# Side-chain swaps in a nanobody against an ASCH domain-containing protein

The target is an ASCH domain-containing protein from Negativicutes.

Target sequence: MMSLNFQAPKHEKLLMARKKNCTVRLGDVRKQYPESSIVWITTGKKYDVKKRLYTAFIDKVRVKKFSELTSADLGHQNPEIDTIEGLRLDFEEIYKRRITLDDIVTVIYFSEVL

Starting nanobody, numbered sequentially along the chain: DVQLVESGGGLVNPGGSLRLSCAASGRTFSIFLYGWFRQAPGKEREFVVAIISNGRTFDAVSLEGRFTISRDNAKNTVYLQINSLRPEDTAVYYCASVSKLGPLNLKRTDDYDYWGQGTLVTVSS

The predicted pose of the binder on its target:
């Protein structure tokens, strides 16, 4: 079953308020989240049972360098992180590795289906 | 089971308009999504538009808004309005449905549960 999962508890509040309609993922993950797909939006830690929040349509998927992230990408992914450097540091904590501005990311825009 | 029957195809002039119909029967109350696909000669079947149970629509960006899906719940019928017809719109047009809300790729034919037999649209060149 195809799902877009969010591990951090702060994302659940933003998702439930429908204030988060973008996610940035490390690497090229276009094959996992094709445009024009319907997926479950879920929350939960990697090895935990996931909670289904709602179904979403994958509106747009773009692969770019970390340095190419726009202010729109940042604001729609998390309005509390308004700089590329802030997100880069957040990614280093999430992925437990050095993240550079040349790293490839996938920007995924989504909207609630119903 | 769901049965889908398309109608309204035919020969049309470039620049004209055509409305196709897809009549649904059987377990129509369970249909979550209707989609229209088309298949030109020698080509693979391609996604055109879809409509879900709440009336939201999704269309292929490459078709430039010329294709509009609508629904008449009283008649269990879905329509495809095709405007500004071009010779490249010549194809067999298929109606398809998905019965359950869940993950699917709108463009992937294997993700659809039921299909009609198709209706031929020919745009003169």
């Amino acid at each position: 079953m195809m799902s877009l999962n969010f591990q951090a508890p702060k994302h659940e509040k933003l998702l439930m308020a429908r204030k988060k309609n973008c996610t940035v993922r490390l690497g090229d993950v276009r094959k996992q989240y094709p445009e024009s797909s319907i997926v479950w939006i879920t929350t939960g830690k990697k090895y935990d049972v996931k909670k289904r929040l709602y179904t979403a349509f994958i509106d747009k998927v773009r692969v770019k360098k970390f340095s190419e992230l726009t202010s729109a990408d940042l604001g729609h992914q998390n309005p509390e992180i308004d700089t590329i450097e802030g997100l880069r540091l957040d990614f280093e904590e999430i992925y437990k590795r050095r993240i550079t501005l040349d790293d490839i990311v996938t920007v995924i825009y989504f909207s609630e289906v119903l | 089971d769901v049965q889908l029957v398309e109608s309204g195809g035919g020969l049309v002039n470039p620049g004209g308009s055509l409305r196709l119909s897809c009549a649904a029967s059987g377990r129509t109350f369970s249909i979550f999504l209707y989609g229209w696909f088309r298949q030109a000669p020698g080509k693979e079947r391609e996604f055109v538009v879809a409509i879900i149970s709440n009336g939201r629509t999704f269309d292929a960006v490459s078709l430039e808004g010329r294709f509009t899906i609508s629904r008449d719940n009283a008649k269990n019928t879905v329509y495809l309005q095709i405007n500004s017809l071009r010779p490249e719109d010549t194809a067999v047009y298929y109606c398809a449905s998905v019965s359950k809300l869940g993950p699917l790729n709108l463009k992937r034919t294997d993700d659809y549960d039921y299909w009609g037999q198709g209706t031929l649209v020919t745009v003169s060149s």

All structures here are models, and every effect on binding is a computed estimate that no experiment has tested.

## Mutant 1: N54→S

In the nanobody's CDR2, N54 hydrogen-bonds to the backbone of target V113 and rests against target L114. With serine there, the mutant ranks lower than the starting design, which remains the baseline. No reliable pose emerges, but the shorter serine may fail to reach the target's C-terminal residues.

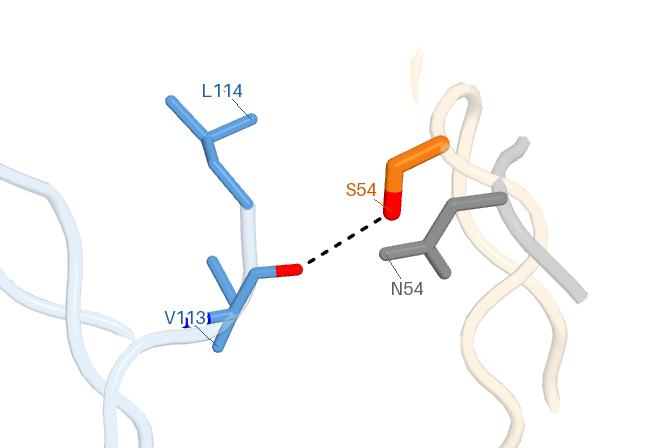
N54→S beside target V113 and L114, with the old side chain gray, the new one orange and target residues blue. Here and below, any dashes link polar atoms that lie close in one sampled model; the text follows the consensus of the predictions, so the two can differ.

## Mutant 2: F32→V

This swap puts valine in place of a CDR1 ring that lies against target L114. Computed binding goes down. The model cannot place the mutant with confidence; a small, branched side chain plausibly covers less of the leucine.

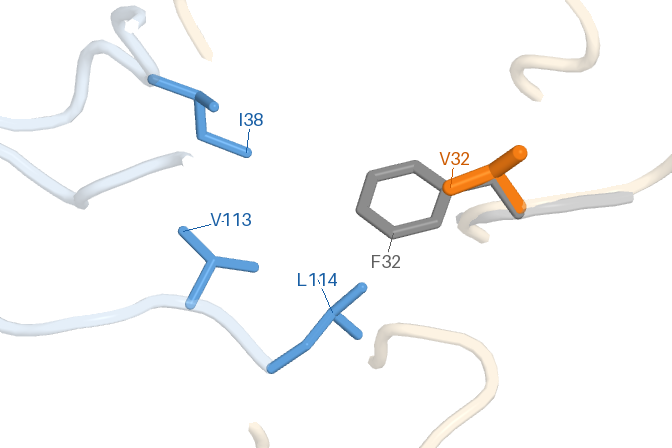
F32→V, laid onto the baseline pose, near target I38, V113 and L114.

## Mutant 3: R56→T + G102→S

R56 in CDR2 forms a salt bridge with target D59 and hydrogen-bonds to target S111 and the E112 backbone. G102 in CDR3 only grazes target I38. The mutant ranks far lower, and its pose is uncertain. Threonine lacks arginine's charge and reach, while serine restricts a flexible backbone, so either swap could be responsible.

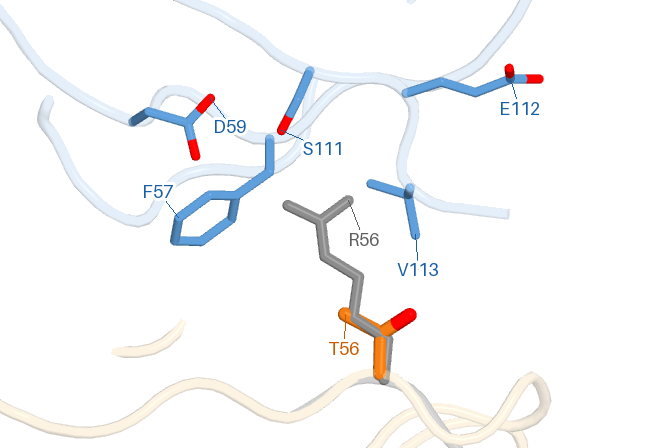
R56→T, laid onto the baseline pose, near target D59, S111 and E112.

## Mutant 4: F32→L

Leucine now replaces the CDR1 phenylalanine that contacts target L114. The mutant underperforms in silico and has no dependable pose. Since valine and leucine both fall short, hydrophobicity alone seems insufficient here, and the ring's size or flatness may matter.

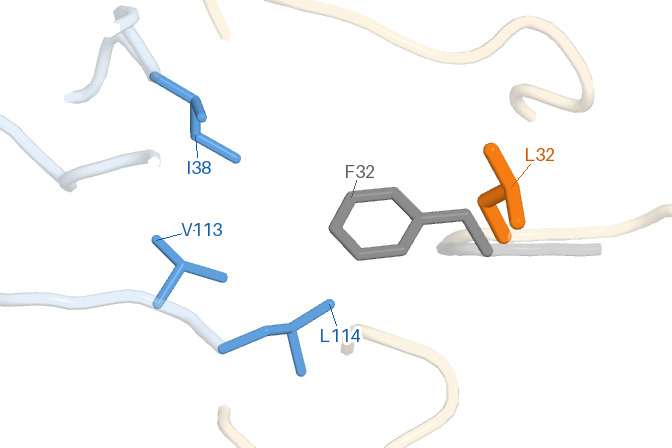
F32→L beside target I38, V113 and L114.

## Mutant 5: P103→G

P103 in CDR3 sits against target M1, M2 and W40. With glycine in its place, computed binding goes up sharply, and this mutant becomes the baseline.

G103 makes a backbone-to-backbone hydrogen bond with target I38. Nearby, binder L101 gains contact with target W40, and binder N105 gains hydrogen bonds to target S37 and the E35 backbone. Proline has a constrained backbone and no amide hydrogen, whereas glycine bends freely and can donate a hydrogen bond. The swap probably lets CDR3 settle along the target strand that carries I38.

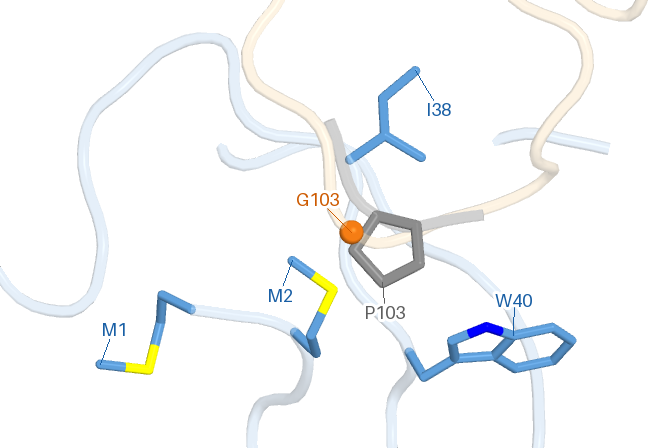
P103→G beside target M1, M2, I38 and W40.

## Mutant 6: L106→W

L106 in CDR3 pairs its backbone with that of target S36 and packs against target S36 and F57. The tryptophan mutant ranks far below the baseline. No trustworthy pose shows why, but the large indole may crowd the site and pry the backbones apart.

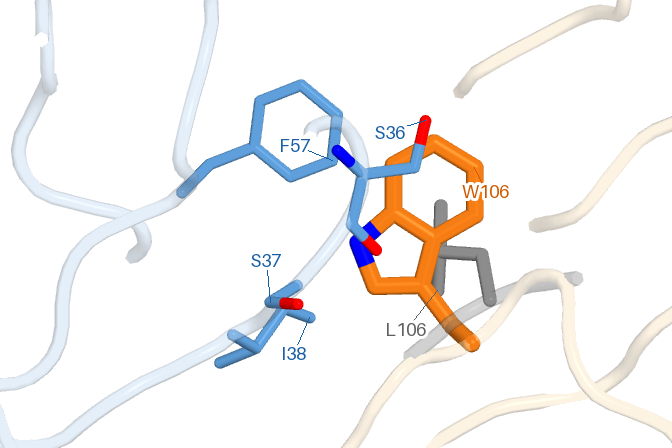
L106→W, laid onto the baseline pose, near target S36, S37, I38 and F57.

## Mutant 7: L104→W + N105→W

In CDR3, L104 meets target I38 through both packing and a backbone hydrogen bond. Its neighbor N105 lies against target S37 and hydrogen-bonds to it and to the E35 backbone. Computed binding goes down steeply, and the placement of the nanobody is unresolved. Adjacent tryptophans add considerable bulk and remove asparagine's polar amide, though this mutant cannot separate their effects.

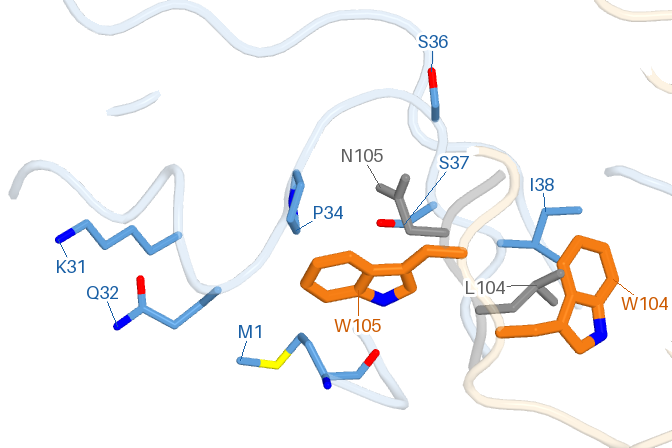
L104→W + N105→W, laid onto the baseline pose, near target P34, S36, S37 and I38.

## Mutant 8: F32→M + N105→R

In the baseline, binder F32 touches target I38 and L114, while binder N105 hydrogen-bonds to target E35 and S37. The pair of swaps underperforms badly in silico.

M32 only brushes target L114, and R105 hardly meets target S36 and S37. Binder L101 shifts from target W40 to I38, binder L106 loses its packing against target S36, and binder I52 picks up target L114. Arginine is probably too long to reproduce asparagine's close hydrogen bonds, but losing the CDR1 ring may also contribute.

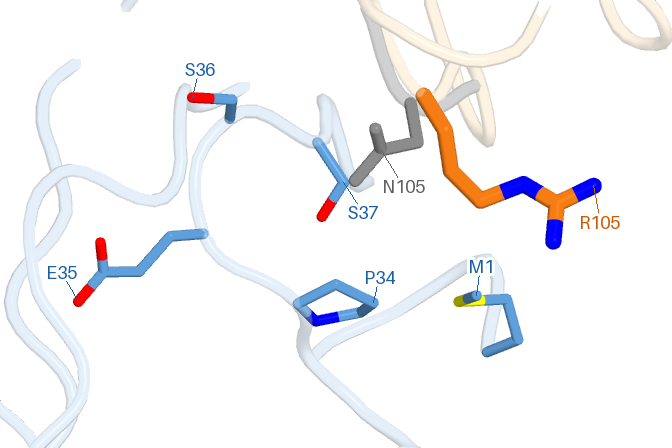
N105→R beside target P34, E35, S36 and S37.

## Mutant 9: S53→W + L104→I

S53 in CDR2 has only marginal contact with target L114, and L104 in CDR3 packs and pairs backbones with target I38. This mutant ranks far lower.

W53 now lies against target L114. I104 keeps the backbone bond but loses the packing, and binder N105 loses its hold on target E35 and S37. Isoleucine's branch close to the backbone may distort CDR3, or the new tryptophan may tilt the whole nanobody.

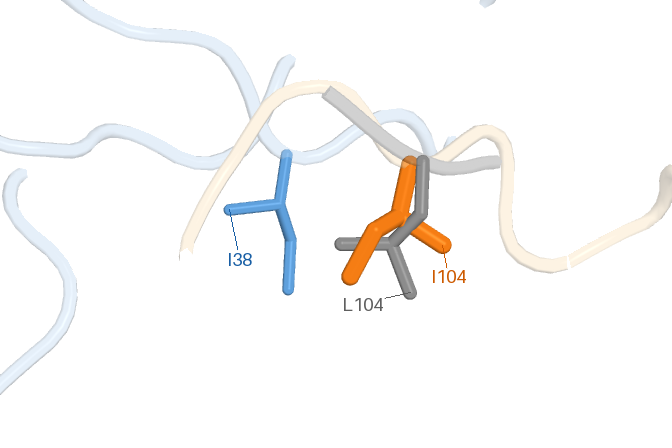
L104→I beside target I38.

## Mutant 10: L106→M

Methionine replaces the CDR3 leucine that rests on target S36 and F57. Computed binding goes down. M106 preserves the backbone bond to target S36 and the contact with F57, but trades packing against S36 for I38. These contacts do not clearly explain the loss; leucine's more compact, less flexible shape may simply fit better.

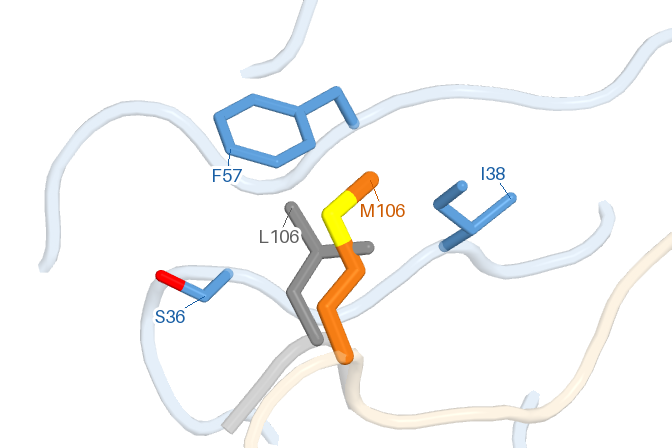
L106→M beside target S36, I38 and F57.

## Mutant 11: F58→W + L104→W

F58 in CDR2 contacts target F57, and L104 in CDR3 lies along target I38. With tryptophan at both positions, the mutant outperforms the baseline in silico, and both swaps are carried forward.

W58 and W104 keep the same partners, including the backbone bond to target I38. Binder N105 gains contact with target S36, while binder F32 leaves target I38 and binder N54 loses its bond to target V113. Larger rings may bury more hydrophobic surface, although neither swap can be credited alone. Because W104 is tolerated here, N105→W becomes the likelier problem in mutant 7.

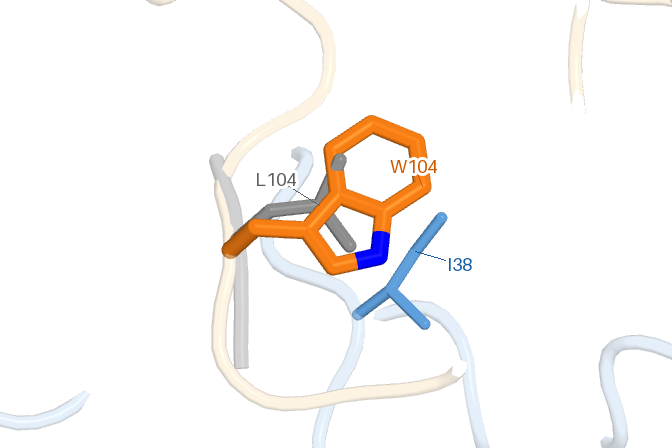
L104→W beside target I38.

## Mutant 12: G103→P

This swap restores proline where the binder's glycine hydrogen-bonds to the backbone of target I38. The result ranks far lower. P103 returns to target M1 and M2 and gives up the backbone bond, and a regained salt bridge from binder R56 to target D59 does not compensate. The reversal supports the idea that backbone pairing matters more here than proline's packing.

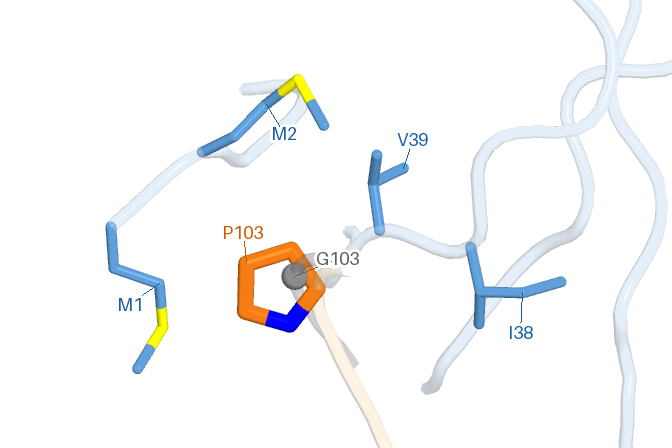
G103→P beside target M1, M2, I38 and V39.

## Mutant 13: G102→K

G102 in CDR3 makes only light contact with target I38, W40 and T55. Introducing lysine sends computed binding far down, leaving no convincing pose. A long, charged side chain probably has little room against this largely hydrophobic patch.

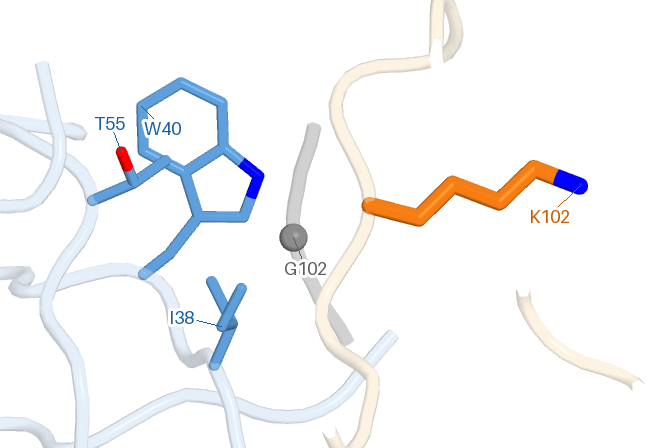
G102→K beside target I38, W40 and T55.

## Mutant 14: N54→Q + L106→Q

Binder N54 touches target L114, while binder L106 bonds to the backbone of target S36 and packs against S36 and F57. In silico, the mutant underperforms by a wide margin, and its contacts cannot be assigned reliably. A polar amide may be a poor partner for the ring of target F57, but the added length at binder position 54 could also hurt.

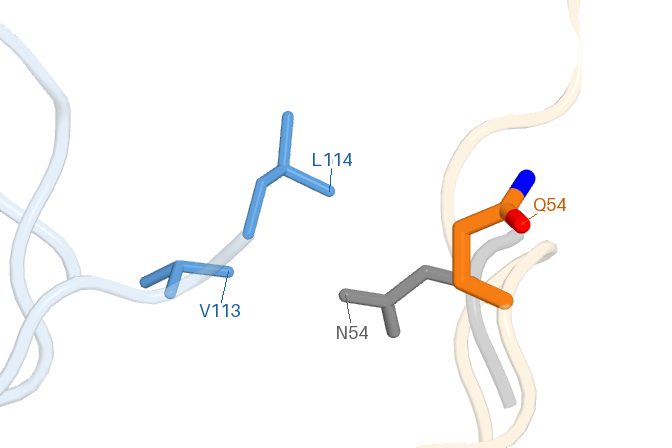
N54→Q, laid onto the baseline pose, near target V113 and L114.

## Mutant 15: G102→L

Leucine takes the place of the CDR3 glycine that skims target I38, W40 and T55. The mutant ranks far lower and finds no well-defined pose. A hydrophobic side chain thus fares poorly, as a charged one does, suggesting a need for glycine's small size or backbone freedom. Serine in mutant 3 fits that reading, though it is not tested alone.

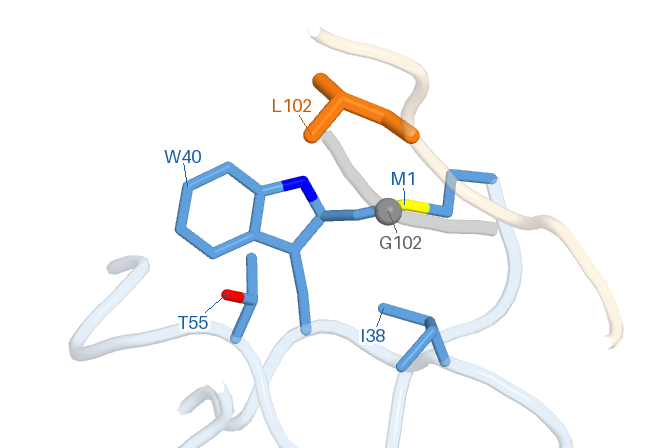
G102→L beside target M1, I38, W40 and T55.

## Mutant 16: K107→S

K107 in CDR3 leans on target S36. When it is shortened to serine, computed binding goes down. S107 makes no consistent contact with the target, so lysine's reach is probably what helps.

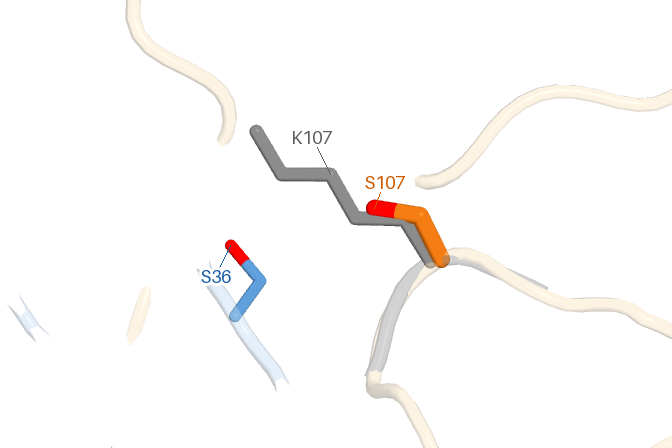
K107→S beside target S36.

## Mutant 17: W104→F

W104 in CDR3 covers target I38 and shares a backbone hydrogen bond with it. The phenylalanine mutant ranks higher and becomes the baseline.

F104 keeps both interactions. Binder R56 gains a hydrogen bond to the backbone of target V113, while packing is lost between binder F32 and target V113 and L114, and between binder L106 and target S36. The smaller ring may seat more easily, but this mixed exchange of contacts does not settle the cause.

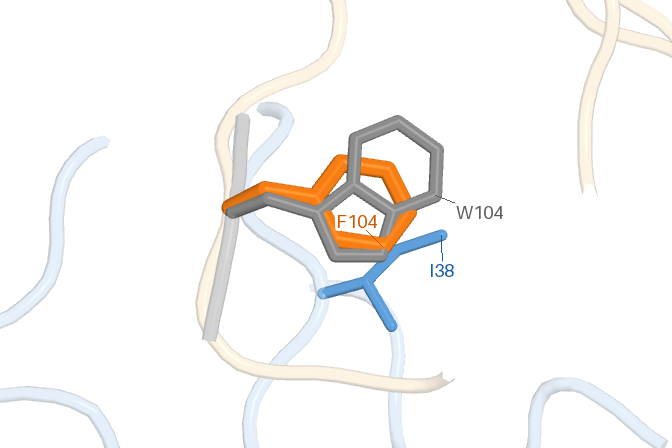
W104→F beside target I38.

## The resulting design

The best design is mutant 17, which carries F58→W + P103→G + L104→F and ranks far higher than the start, with a confidently modeled interface.

Final sequence: DVQLVESGGGLVNPGGSLRLSCAASGRTFSIFLYGWFRQAPGKEREFVVAIISNGRTWDAVSLEGRFTISRDNAKNTVYLQINSLRPEDTAVYYCASVSKLGGFNLKRTDDYDYWGQGTLVTVSS

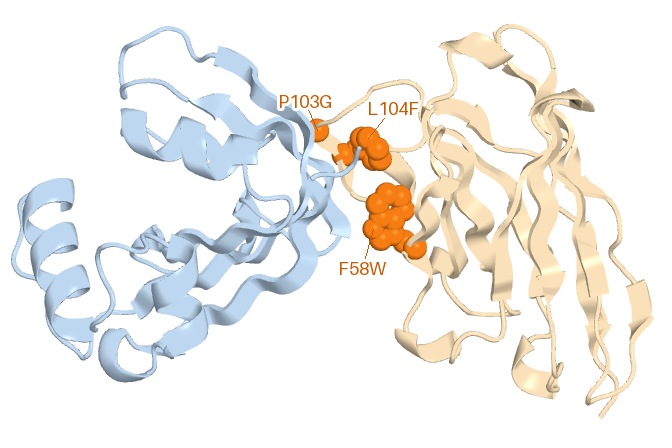
The final complex, with the target pale blue, the binder pale orange and the side chains that differ from the start as orange spheres.

## What this target wants from a binder

The predictions chiefly favor a CDR3 that pairs its backbone with the target strand from S36 to I38, using binder positions 103, 104 and 106. They prefer glycine at 102 and 103, and phenylalanine at 104 over target I38. A short polar side chain, asparagine, suits 105, where it bonds to target E35 and S37. Leucine suits 106 against target F57, and a long lysine at 107 reaches target S36. Binder L101 contacts target W40 but is never varied.

In CDR2, the favored design has an aromatic W58 against target I38 and F57, R56 bonding to the backbone of target E112 and V113, and N54 beside target L114. In CDR1, phenylalanine at 32 ranks above valine and leucine in the starting background, although its packing is absent from the final model.

The predictions argue against proline at binder position 103, added side chains at 102, tryptophan or methionine at 106, and shortening 54 or 107 to serine. Bulky residues at 105 and the loss of R56 also look unfavorable, though that evidence comes only from paired swaps.